Designing a minibinder against PtsN

The target is the PTS IIA-like nitrogen-regulatory protein PtsN from Magnetospirillum fulvum.

Target sequence: MNLMKIGDLIQPQSVLTGVRVGCKREALGLLARQAASRTGQPERAILNALVDRERLGSTGVGSGIAVPHARLPGLDSLCAVFLKLDRAIDFDAIDEQPVDLLILLLSSETAGADHLRTLSQVCRMLRDDHVCQTLRRTTNATELYSFLIGQLGLVQAIPPA

Starting binder sequence: DDEIKELLDVFFELVFEFFGIPEDKKKLRAILRKIALKELDKFKKIYADDDDDGGGDEELSEDELLQILESVLLRVMVGEFEKLIKKLKKQ

All structures and binding outcomes here are computed predictions, with no measurements behind them.

1. Is the binder with D63->Q a weaker or stronger partner for the target? Result: Apparently neither, as predicted binding is about the same. On binder helix 3, D63 forms a salt bridge and a backbone hydrogen bond with target R71. Neutral glutamine keeps the hydrogen bond and rests against target E109, while binder E70 picks up a salt bridge to R71, which may compensate for the one lost. The starting sequence remains the working design.

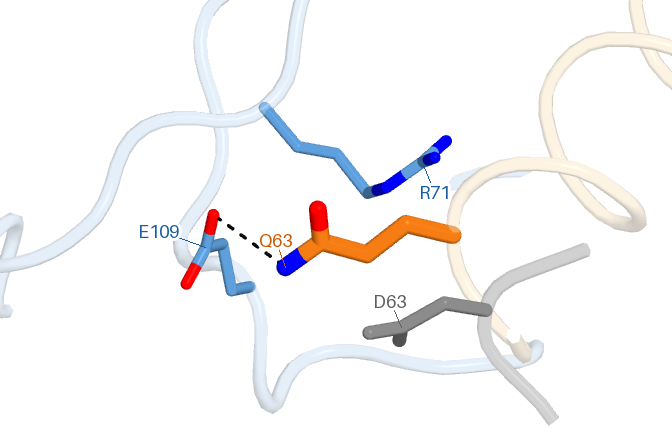
Binder D63->Q beside target R71 and E109, with the old side chain in gray, the new one in orange and target residues in blue. Throughout, dashed lines are the polar contacts of just the one model drawn; the discussion ignores those that don't recur across predictions.

2. E17->I + E70->L: good idea or bad idea for binding? Result: Bad idea; predicted binding drops. In the working design, E17 on helix 1 pairs with target R124, and E70 on helix 3 touches target H69 and hydrogen bonds to target H115. Hydrocarbon side chains can supply neither polar interaction, which may explain the drop. The candidate cannot be placed reliably on the target, however, so its contacts are unknown and neither substitution can be singled out. Both are discarded.

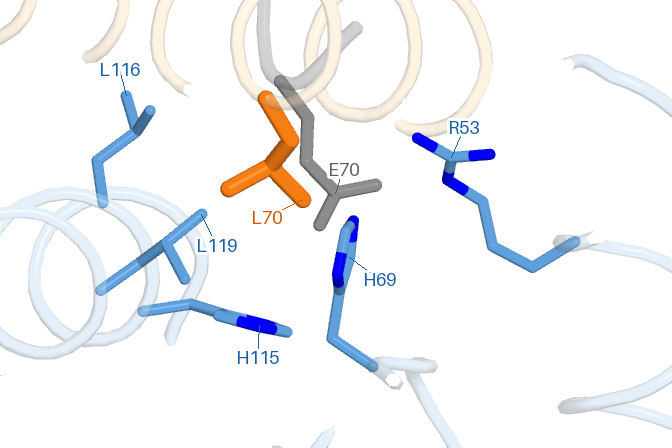
Binder E70->L among target R53, H69, H115, L116 and L119.

3. Does V10->I + E17->F weaken the interaction between binder and target? Result: Yes, the modelled interaction weakens. Both positions lie on binder helix 1, where V10 meets target A113 and R117, and E17 forms its salt bridge with target R124. This candidate's position on the target is also too uncertain to give new contacts. Both candidates that make E17 hydrophobic fare worse, suggesting that its charge is useful, though each carries a second substitution. The working design is unchanged.

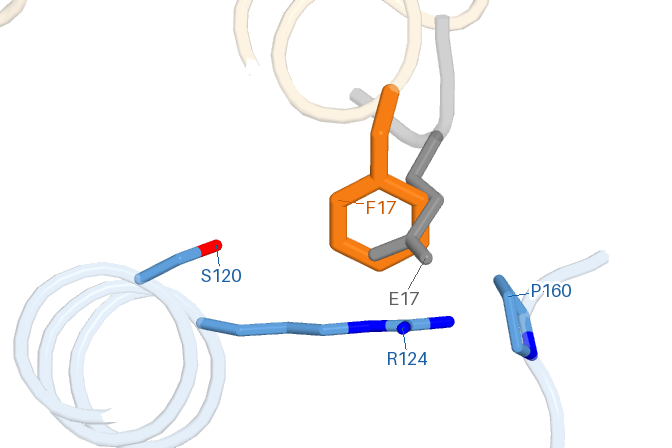
Binder E17->F, with the candidate laid onto the earlier design's pose, near target S120, R124 and P160.

4. Gain, loss or no change from L7->H? Result: Gain in predicted binding. On binder helix 1, leucine lies against target G112 and A113, whereas histidine keeps only G112. Elsewhere, binder Y47 reaches target L56, binder E70 meets target L116, and binder S71 hydrogen bonds to target R53. Binder L14 loses target S120, and binder D63 loses its backbone hydrogen bond to target R71. The benefit may come from this wider resettling more than from the histidine's own contact. H7 joins the working design.

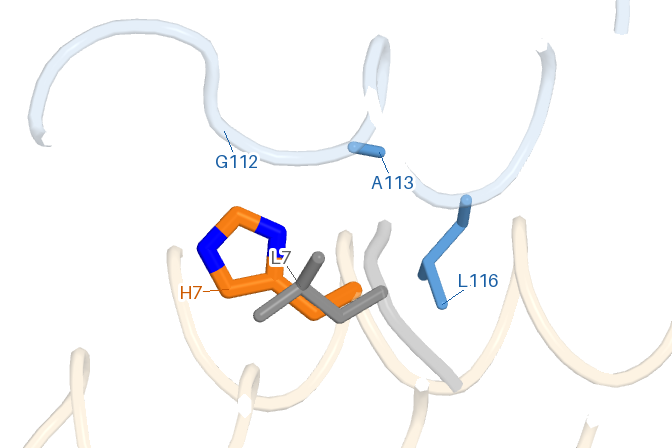
Binder L7->H near target G112, A113 and L116.

5. Does D63->E make the binder a weaker or stronger partner? Result: Neither, according to the prediction. Glutamate keeps the negative charge but is longer, and it gives up the salt bridge to target R71 to sit against the similarly charged target E109. That looks unfavorable, yet neither glutamine nor glutamate changes the outcome here, so this position's salt bridge seems dispensable. The working design keeps D63.

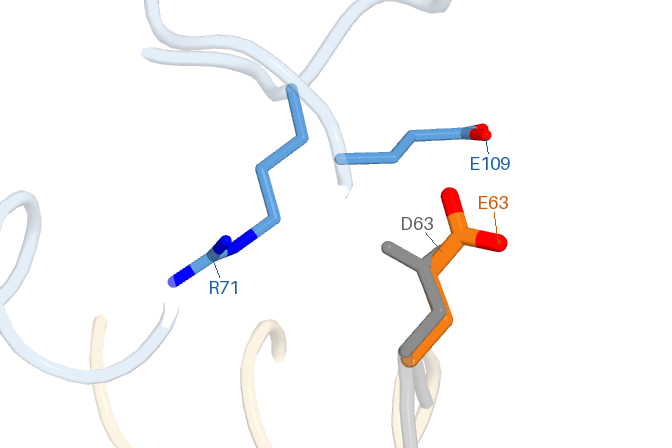
Binder D63->E with target R71 and E109.

6. Is V78->F + F81->H a good idea or a bad one for binding? Result: Good idea; predicted affinity rises sharply. On binder helix 3, V78 reaches only target V61. Phenylalanine keeps that contact and extends to target C123, L126 and R127, while binder L14 regains target S120. Position 81, on binder helix 4, has no lasting contact with the target before or after. Fuller occupation of a largely hydrophobic patch by F78 is the likely explanation, although the substitutions are not tested separately. Both are carried forward.

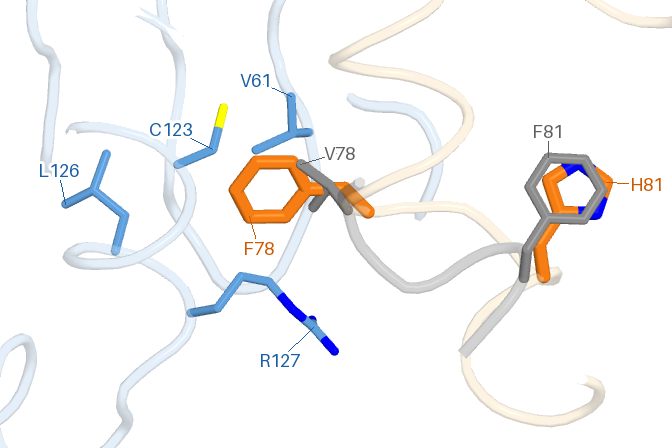
Binder V78->F + F81->H, shown with target V61, C123, L126 and R127.

7. Does F78->M loosen the binder's hold on the target? Result: No, the computed interaction tightens. Methionine retains target V61, C123 and L126 but lets go of R127, which now forms a backbone hydrogen bond with binder F18. Binder L73 gains target L116, while binder V10 loses target R117 and binder E70 loses target H69 and L119. Taken with the valine and phenylalanine results, this suggests that the patch suits a long hydrophobic side chain, and a flexible one better than a rigid ring. M78 enters the working design.

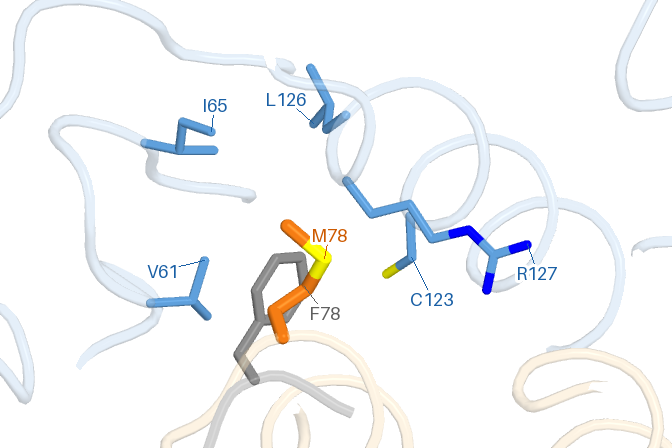
Binder F78->M near target V61, I65, C123, L126 and R127.

8. R75->F + M78->G: gain, loss or no change? Result: A large loss in predicted binding. On binder helix 3, R75 hydrogen bonds to the backbone of target S58 and leans on target I94; phenylalanine keeps only the I94 contact. Glycine at 78 just grazes target V61 and leaves C123 and L126 behind. Emptying that patch probably hurts, and glycine also tends to destabilize helices, but the lost hydrogen bond may share the blame. Neither substitution is kept.

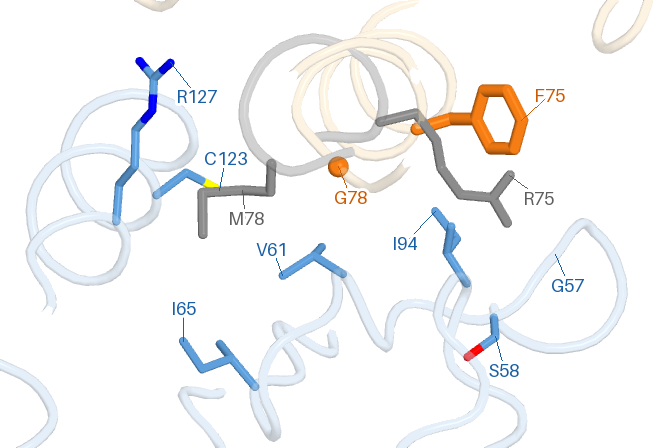
Binder R75->F + M78->G with target residues including S58, V61, I94 and C123.

9. Is the E70->W + L74->M candidate a weaker or stronger partner for the target? Result: Much weaker, the prediction says. On binder helix 3, E70 has a salt bridge to target R71 and a hydrogen bond to target H115. Tryptophan loses the salt bridge, bonds to the backbone of H115, and spreads across target H69, A70, L105, L106, S107 and L119. One helical turn away, methionine at 74 keeps target T59, V61 and L119 but trades V67 for H69. Broader contact need not mean a better fit: the bulky ring may crowd a site suited to a charged group, though M74 could also contribute. The working design retains E70 and L74.

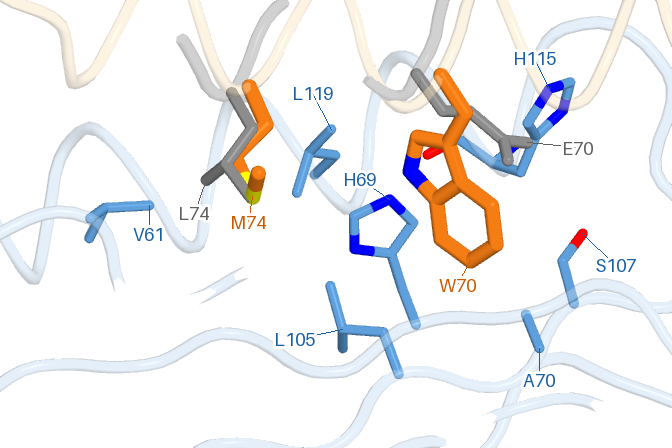
Binder E70->W + L74->M with target residues including V61, H69, L105, H115 and L119.

10. L73->M: good idea or bad idea? Result: Neither, really. Predicted binding holds steady. From binder helix 3, either side chain lies against target L116, L119 and S120, so this surface seems to accept both of these similarly sized hydrophobic residues. The backbone hydrogen bond between binder F18 and target R127 disappears without evident cost. L73 stays.

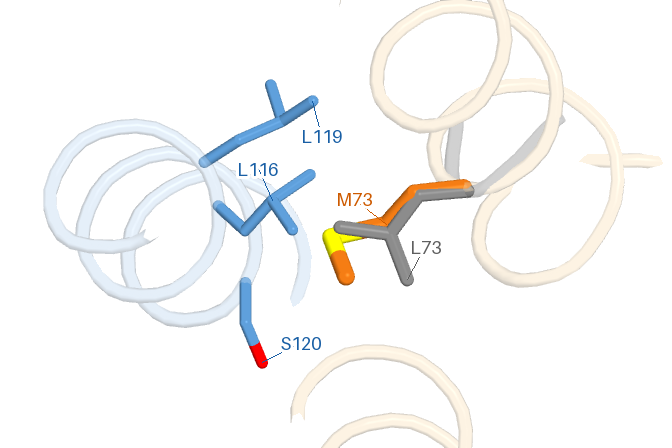
Binder L73->M beside target L116, L119 and S120.

11. Does D50->L + S71->A weaken the interaction with the target? Result: No, it is predicted to tighten. On binder helix 2, D50 gives up a salt bridge with target R55, and leucine settles against both R55 and L56. On binder helix 3, alanine removes the hydrogen bond from S71 to target R53 and only brushes target R53, L56 and H69. Polar groups pay a price for leaving water, so nonpolar cover around L56 may be worth more than the lost bonds. The share of each substitution is unknown, and both join the working design.

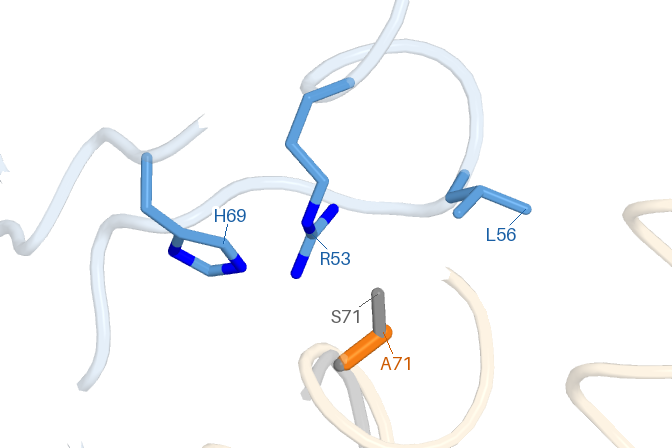
Binder S71->A near target R53, L56 and H69.

12. Does V10->I alone bring a gain, a loss or no change? Result: No real change in computed binding. Isoleucine on binder helix 1 touches target A113 just as valine does, and its extra carbon finds no new partner. This points toward E17->F as the trouble in candidate 3, although the binder has changed since then. The working design keeps V10.

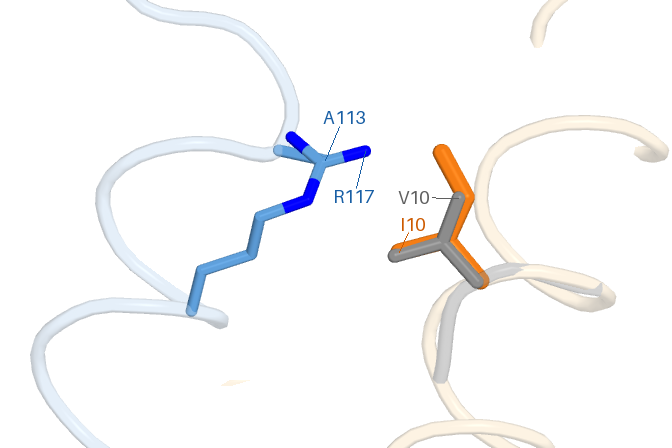
Binder V10->I with target A113 and R117.

13. Is the binder a weaker or stronger partner with L66->V? Result: Apparently neither; expected affinity is about level. On binder helix 3, the shorter valine still meets target R71 and exchanges target G112 for H115. Binder E70 loses its salt bridge to R71, and binder L73 loses target S120. Since these losses are tolerated, the missing salt bridge alone is unlikely to explain candidate 9. L66 is retained.

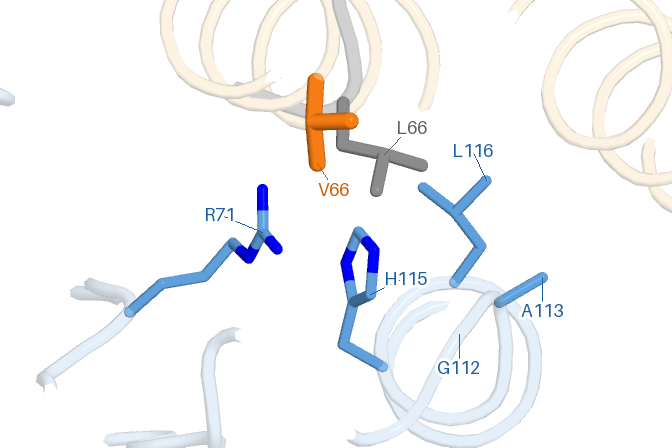
Binder L66->V among target R71, G112, A113, H115 and L116.

14. Good idea or bad idea for binding: F18->Q? Result: Bad idea, as modelled affinity falls. From binder helix 1, F18 covers target C123, R124 and R127 and has a backbone hydrogen bond with R127. Glutamine keeps only the R124 contact, and a new contact between binder E17 and target P160 does not make up the difference. The ring probably offers the cysteine and the arginines' hydrocarbon stems a broad nonpolar face that an amide cannot. F18 stays in the working design.

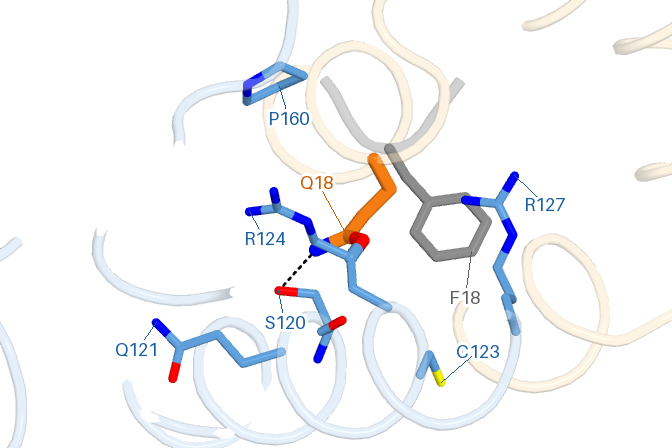
Binder F18->Q with target residues including C123, R124, R127 and P160.

15. Does L14->A weaken the interaction between the two proteins? Result: Yes, the predicted interaction is weaker. L14 on binder helix 1 rests on target L116 and R117, whereas alanine only skims target S120. Binder L73 also loses S120. Binder V10, E17 and D63 gain contacts with target R117, P160 and E109, respectively, but these apparently cannot replace the leucine's bulk against the target helix. The substitution is dropped.

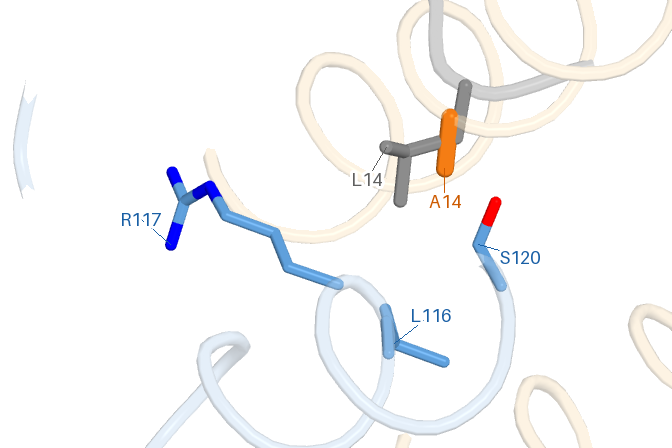
Binder L14->A beside target L116, R117 and S120.

The best design overall is candidate 11, which is predicted to bind far better than the start and has a confidently modelled interface. Relative to the starting binder, it carries L7->H + D50->L + S71->A + V78->M + F81->H.

Final binder sequence: DDEIKEHLDVFFELVFEFFGIPEDKKKLRAILRKIALKELDKFKKIYADLDDDGGGDEELSEDELLQILEAVLLRVMMGEHEKLIKKLKKQ

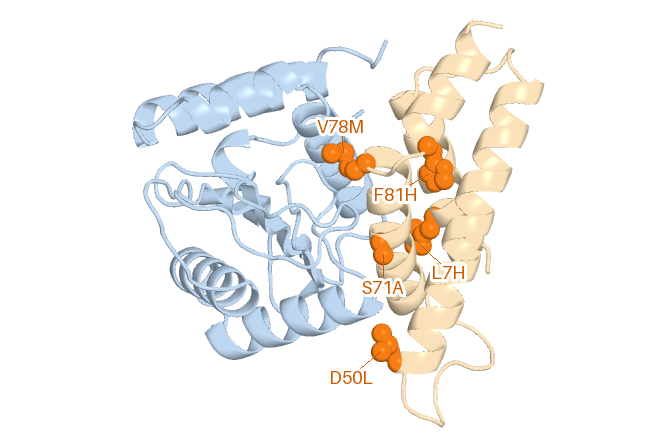
The whole final complex, with the target in pale blue, the binder in pale orange and the side chains that differ from the start as orange spheres.

What does this target want from a binder? The predictions favor hydrophobic side chains that reach the target helix running through L116 to R127 and the neighboring loop around V61. The clearest case is binder position 78, where methionine does best of the residues tried against target V61, C123 and L126. On binder helix 1, they favor leucine at 14 and an aromatic ring at 18. Binder L69, L73, L74 and M77 complete this nonpolar face in the model, while binder F43, I46, Y47 and L50 gather around target L56. Histidine is preferred to leucine at binder position 7, and L50 with A71 is favored as a pair.

The predictions also favor keeping binder E17, E70 and R75, though each is replaced only alongside another substitution. Binder positions 10, 63, 66 and 73 tolerate the modest changes tried, without benefit. The computed outcomes argue against shrinking L14, making F18 polar, and combinations that strip the side chain from position 78 or put hydrophobic residues in place of the glutamates at 17 and 70.